Binder changes at the surface of a ribonuclease P protein

A phenylalanine sits beside a proline in a loop near the start of the target, the ribonuclease P protein component from Planctomycetaceae, next to a helix rich in arginine and lysine. An 85-residue minibinder is modelled against this site. All structures and outcomes here are model predictions, not experimental results.

Target sequence: MTGSPNDPRRQNSSIKPFGFPSEHRIRSQQDFDAIYAAKQRAGDQNLLLFAIRNDLPQTRLGLSVSKKNGNAIKRARKKRLLREAFRLIRSQLPAGLDLIAIPRADQDGDLKGYQKSLKYLSQKLKRRLEQQSG

Starting binder: EPFDEEEFEELAYVFGADEDDEYEVKNFKFNGYDVLIAKNKNEPIVFAFAKRPGSKKGIALIQGYKKDDDDEEFEFEEEEFEFED

Predicted complex (target, then binder):
Amino acid sequence: MTGSPNDPRRQNSSIKPFGFPSEHRIRSQQDFDAIYAAKQRAGDQNLLLFAIRNDLPQTRLGLSVSKKNGNAIKRARKKRLLREAFRLIRSQLPAGLDLIAIPRADQDGDLKGYQKSLKYLSQKLKRRLEQQSG
Amino acid sequence: EPFDEEEFEELAYVFGADEDDEYEVKNFKFNGYDVLIAKNKNEPIVFAFAKRPGSKKGIALIQGYKKDDDDEEFEFEEEEFEFED
């Protein structure tokens, strides 16, 4: 493994367990069900993202990583990457959303890709939700 | 305890542990390290974390296997972690 300056694993490689506070997490099935029921979704090659407005100052993340994504270690890796991607860019996301991220099973995924997808899709969904609340 | 309850919960979460599964957990000191091992009882995956006592930095090893036609294959992933305030 080389330590080049542009190696993503070298840059910001340490996972920060307390850098993802519980107030940014969606855990209850009730919250997941409400988000799915709103049927506001957008996707790209990396993710399918569902969104609903919340009444909170922050955006929260939940994950759904199906068994189609592979064995247990592959699914854990996708969860880890998505959580880390969110942590690194959550200040750049629209506020006040509850998001469910569903990684595409046919893609290995990577940190930079998930970061880009979270930013793009969340902004797209926020604009759509604002147009509907009129 | 070498890792306290909050440290364990946060490590498991960010390293991709399935929140709905049951785990067999060992939390002990060995060879000058604090060691935490969480074995998933439902899936073939183990999370192991090691650090020096008092350190905020450590190493995570994630071990699993994938099925194939003939044989069980083992996969490992290694990551660094650092506790923040």

The binder's first helix lies against the target's loop, including P17 and that phenylalanine, F18. Its fifth strand pairs with target I15 and presents acidic side chains to the basic helix. Each design is compared with the baseline, the best binder so far, and every change is to the binder.

Should D18W+E75V be avoided? Yes, predicted binding drops sharply. In the baseline, loop residue D18 forms a salt bridge with target K79, while E75 on strand 5 pairs with K74, hydrogen-bonds to N71 and touches I73. Neither hydrophobic replacement can supply these polar bonds, which may be why no reliable pose emerges.

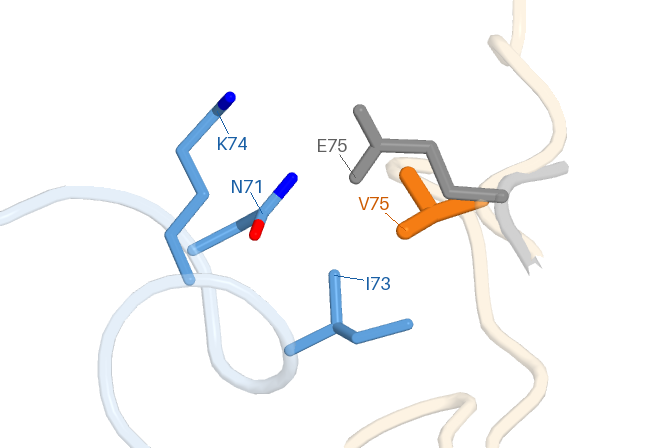
E75V laid onto the baseline pose near target N71, I73 and K74, with the old side chain gray, the new one orange and target residues blue. Each close-up shows one of several predicted models, with close polar atoms joined by dashes; the text follows the consensus of the predictions, so the two can differ.

Does the Y13E+E80M variant hold the target more tightly? Seemingly not; its modelled grip is far looser and its placement uncertain. Y13 in helix 1 rests against target F20, R25 and R83, and glutamate plausibly lacks the broad ring this calls for. E80 bonds to target I15 through its backbone, which methionine could also do.

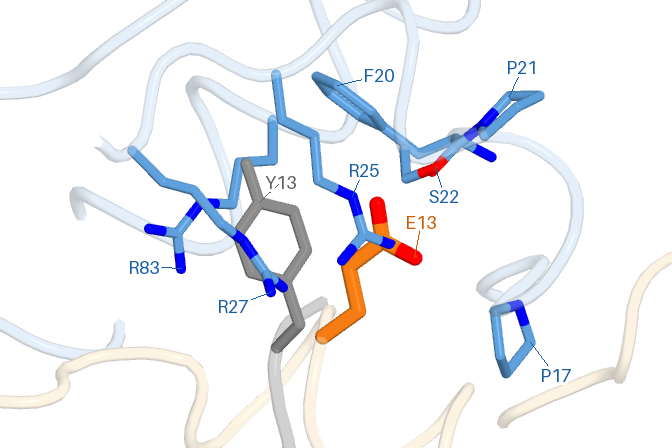
Y13E overlaid on the baseline pose near target F20, R25 and R83.

What happens when the binder carries E19D+F81P? Binding probably deteriorates. Loop residue D19 gains salt bridges with target R25 and R27, but position 81 loses its contact with I15 and P17. The pose shifts, and helix 1 loses contacts with target F18. Proline, lacking an aromatic ring and a backbone NH, may suit this paired strand poorly.

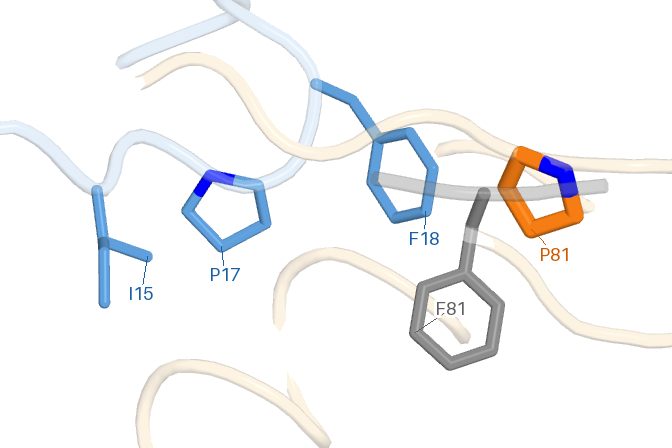
F81P beside target I15, P17 and F18.

Does F15L+E84K damage binding? It does; predicted binding suffers. L15 in helix 1 makes a backbone hydrogen bond to target R80 but loses the phenylalanine's packing against I15 and R80. Near the binder's end, K84 gives up the salt bridge with target K16, as expected of like charges. Either loss could matter.

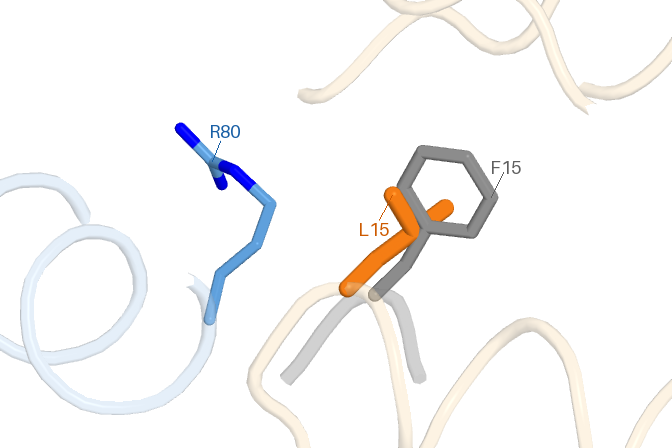
F15L near target R80, with the old binder laid onto the new pose.

Should A17K+E19G be avoided? Yes, computed binding falls steeply, with no dependable pose. These loop positions originally only graze target R83 and R27, respectively. Adding a positive charge and removing a negative one near arginines is a possible cause, as is a floppier loop.

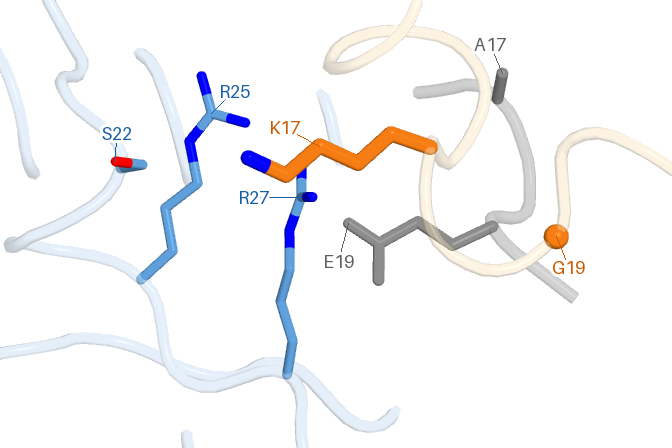
E19G+A17K overlaid on the baseline pose near target S22, R25 and R27.

Does the E6F+E80F variant grip more tightly? Seemingly not; its predicted grip stays similar. F6 in helix 1 touches target F18, as the glutamate did. F80 only brushes target R9, R10 and Q11, and its backbone bond to I15 is no longer seen. Small gains and losses elsewhere may cancel, and the baseline stands.

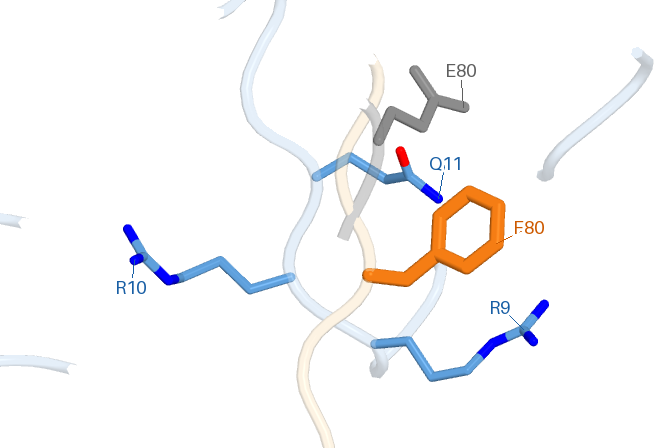
E80F near target R9, R10 and Q11, with the old binder superposed on the new pose.

What does E7I+Y65F do to binding? It probably stays level. I7 in helix 1 takes over the glutamate's contact with target F18, suggesting that charge is dispensable there. Position 65 on strand 4 has no lasting target contact with either ring. Neither change is kept.

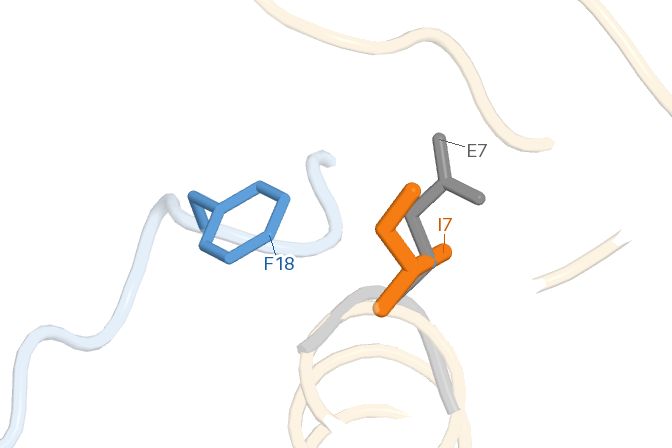
E7I beside target F18.

Is E6K+A38I harmful to binding? It is; modelled binding suffers badly, and the binder adopts a different pose. K6 loses the contact with target F18, while position 38 on strand 2 makes no stable contact before or after. Repulsion from the basic target or crowding within the binder could be responsible.

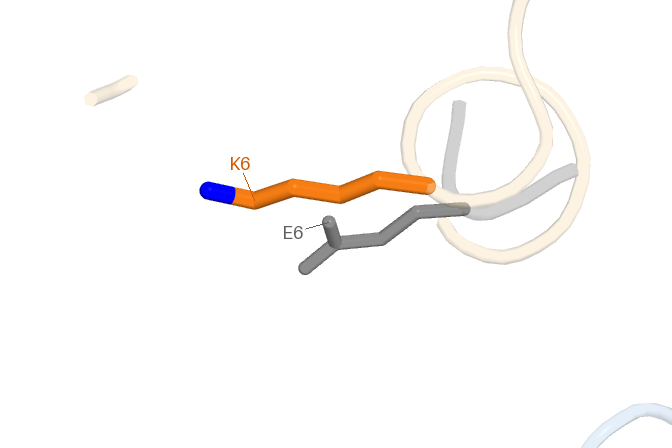
E6K with the old binder laid onto the new pose, and no target residue close enough to draw.

Should F47D+E77Q be avoided? Yes, expected binding drops a long way. F47 on strand 3 only skims target A76, but aspartate here may disrupt the binder's own hydrophobic packing. On strand 5, Q77 trades contacts with target I73 and R77 and a salt bridge with R80 for a hydrogen bond to R80. The two effects cannot be separated.

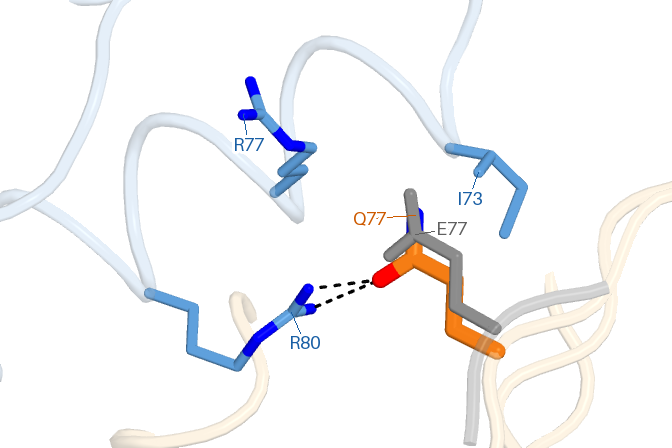
E77Q near target I73, R77 and R80.

Does the L11P+K66L variant hold on more firmly? Seemingly not; its predicted hold is much weaker, and no clear pose is found. L11 lies against target P17, whereas loop residue K66 has no consistent contact. Proline tends to break helices, so it may distort helix 1 where it meets the target's loop.

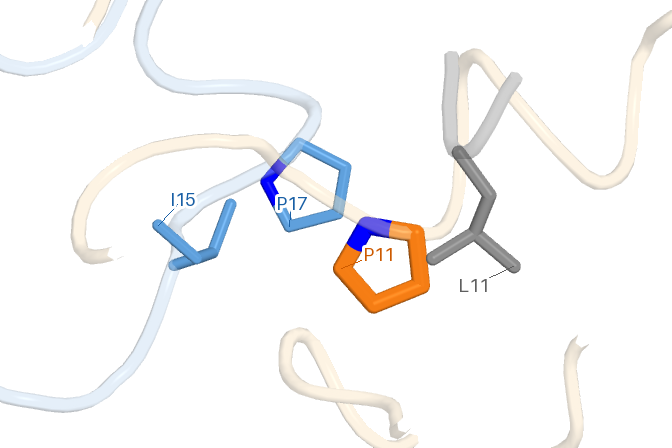
L11P overlaid on the baseline pose beside target I15 and P17.

What happens with E77N+E80Y? Binding probably stays level, leaving the baseline unchanged. N77 still touches target I73 but loses R77 and the salt bridge with R80, while Y80 preserves the backbone bond to I15. That salt bridge therefore looks dispensable here, which casts more suspicion on F47D in the earlier pair.

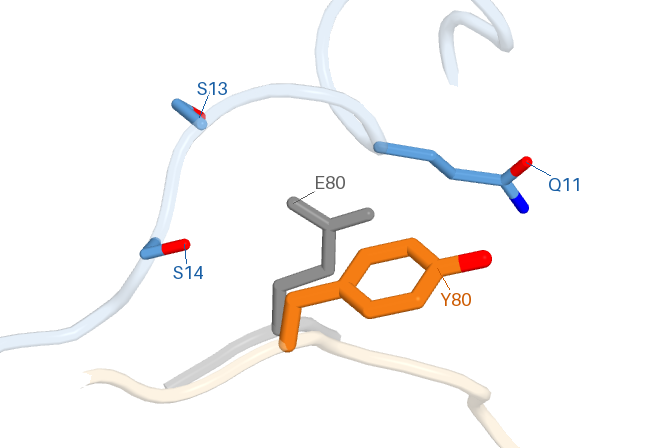
E80Y near target Q11, S13 and S14.

Does G16M+E80D impair binding? It does; predicted binding suffers greatly, and the pose is unreliable. G16, just after helix 1, lies close to target A76, K79, R80 and R83, where methionine may not fit. Position 80 has tolerated two aromatic residues, pointing toward G16M, though aspartate is a poor strand former.

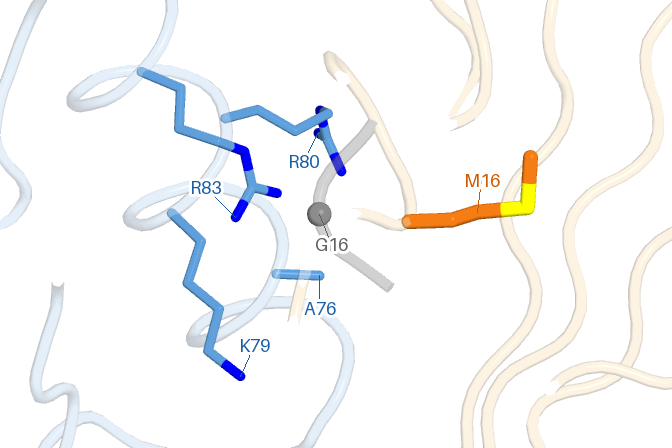
G16M beside target A76, K79, R80 and R83.

Should V14E+I45V be avoided? Yes, modelled binding plunges, without a trustworthy pose. V14 in helix 1 meets target I15 and P17, and I45 on strand 3 meets A72 and I73. The pair likely puts a charge into one hydrophobic patch while thinning the other.

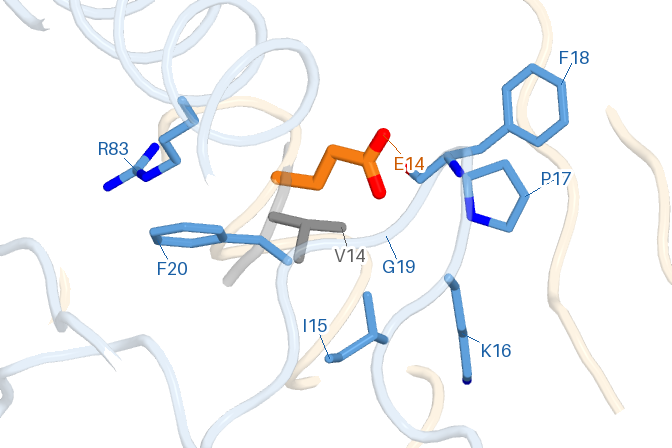
V14E near target I15, P17, F18 and F20.

Does the E6F+E43F variant cling more tightly? Seemingly not; its computed grip loosens drastically and its position is uncertain. E6F, beside target F18, was tolerated before, so E43F is the likelier cause. Loop residue E43 touches target A72 and forms salt bridges with K67 and R75, which phenylalanine cannot make.

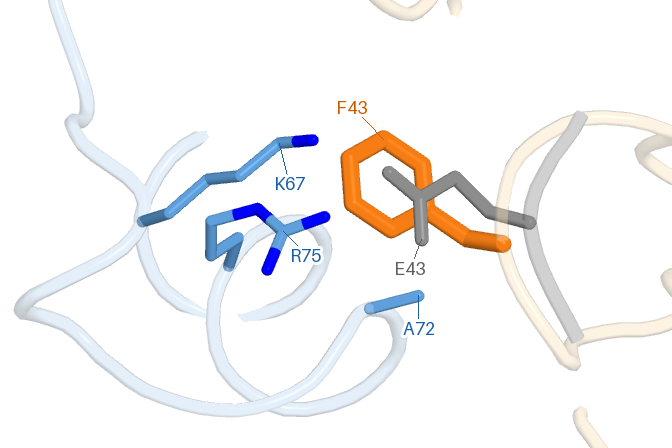
E43F overlaid on the baseline pose near target K67, A72 and R75.

What becomes of binding with P44R+Y65M? It probably deteriorates severely. Loop residue P44 only just reaches target A72, and neither new side chain makes a lasting contact. The pose shifts and binder E75 loses its salt bridge with target K74. The changed residues' own contacts do not explain so large a fall.

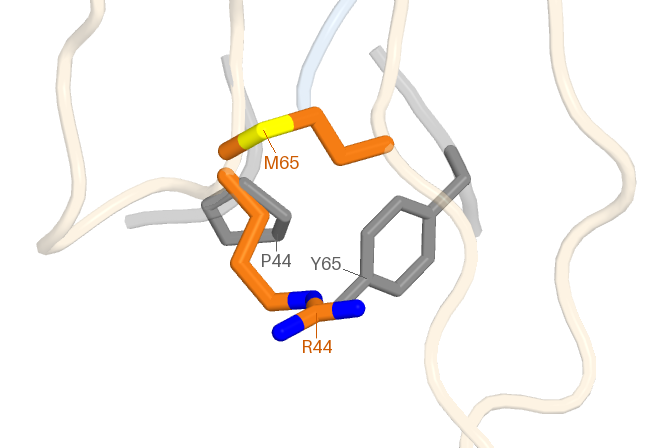
Y65M+P44R with the old binder laid onto the new pose, and no target residue near enough to show.

Does Y65H+E77D damage binding? It doesn't; predicted binding improves, and this design becomes the baseline. H65 gains a backbone hydrogen bond to target N71. The shorter D77 lets go of target R77 but retains I73 and the salt bridge with R80. Binder Y13, A17 and D18 add polar contacts with target R83. The pair may seat the binder better, but neither change alone can be credited.

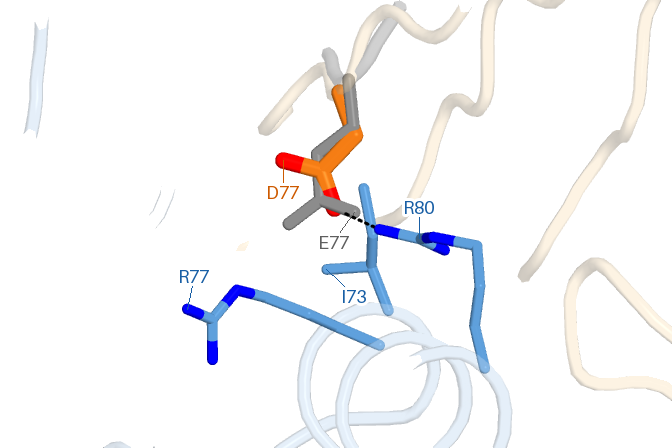
E77D near target I73, R77 and R80.

Should G64M+D68V be avoided? Yes, expected binding falls far below the new baseline. M64 on strand 4 gains packing against target N71 and I73. However, loop residue 68 loses its contact with N71, its hydrogen bond to the A72 backbone and its salt bridge with R75. Binder H65 and K66 also lose their backbone bonds to N71. The added packing apparently cannot replace this polar network.

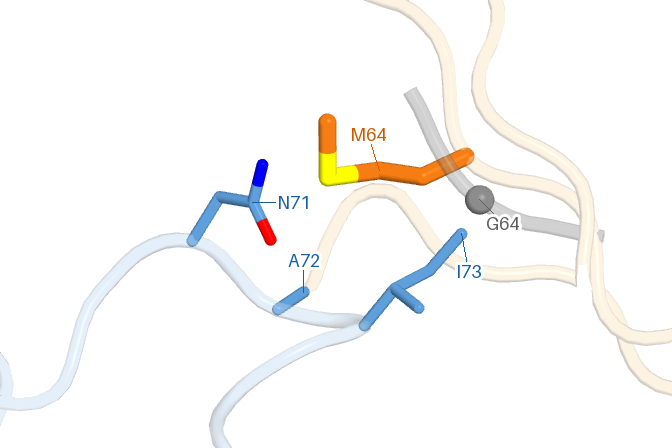
G64M beside target N71, A72 and I73.

Does the Y13F+F15V variant hold the target more tightly? Seemingly yes, by prediction, and both changes are kept. F13 loses the hydroxyl's hydrogen bond to target R83 but retains the backbone bond and the packing against F20, R25 and R83, suggesting that the ring is what counts. V15 stops packing against target R80 and bonds to it through the backbone. Unlike L15 earlier, it stays in contact with I15, though the different partner changes blur that comparison.

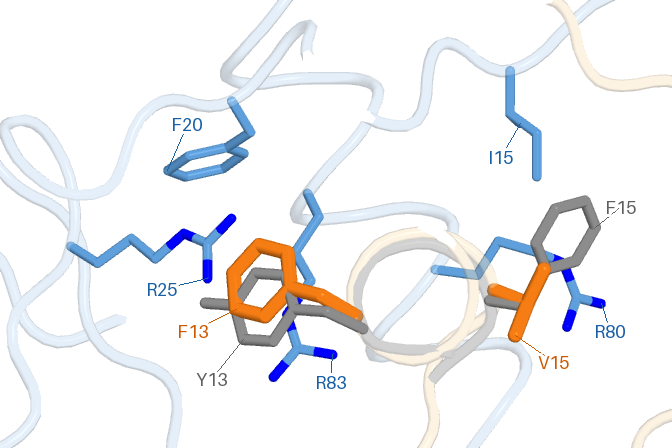
Y13F+F15V near target I15, F20, R25, R80 and R83.

The best design overall carries Y13F+F15V+Y65H+E77D. It is predicted to bind far better than the starting binder, and its interface is modelled with confidence.

Final binder: EPFDEEEFEELAFVVGADEDDEYEVKNFKFNGYDVLIAKNKNEPIVFAFAKRPGSKKGIALIQGHKKDDDDEEFEFDEEEFEFED

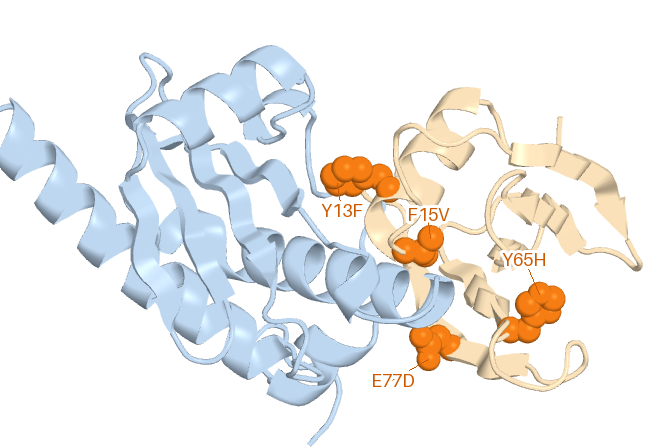
The final complex, with the target pale blue, the binder pale orange and side chains that differ from the start as orange spheres.

The predictions favor a binder that covers the target's I15, P17 and F18 with hydrophobic side chains, supplied by binder L11, V14, V15, F81 and F83, and sets an aromatic ring at position 13 against target F20, R25 and R83. Binder I45 and I62 cover a second patch around target I73, while positions 80 and 82 pair with target I15 through the backbone.

Around these patches, the favored designs match acids to the target's bases: binder E10 to R25, D18 to K79, E43 to R75, E75 to K74, D77 and E79 to R80, and E82 to K16. Positions 7 and 80 accept some larger or more hydrophobic residues without predicted gain. Because changes came in pairs, the cautions are inferences: avoid proline in the contacting helix or strand, bulk at G16, charge at 13, 14 or 47, added positive charge near the target, and hydrophobic replacements for the acids at 18, 43, 68 and 75.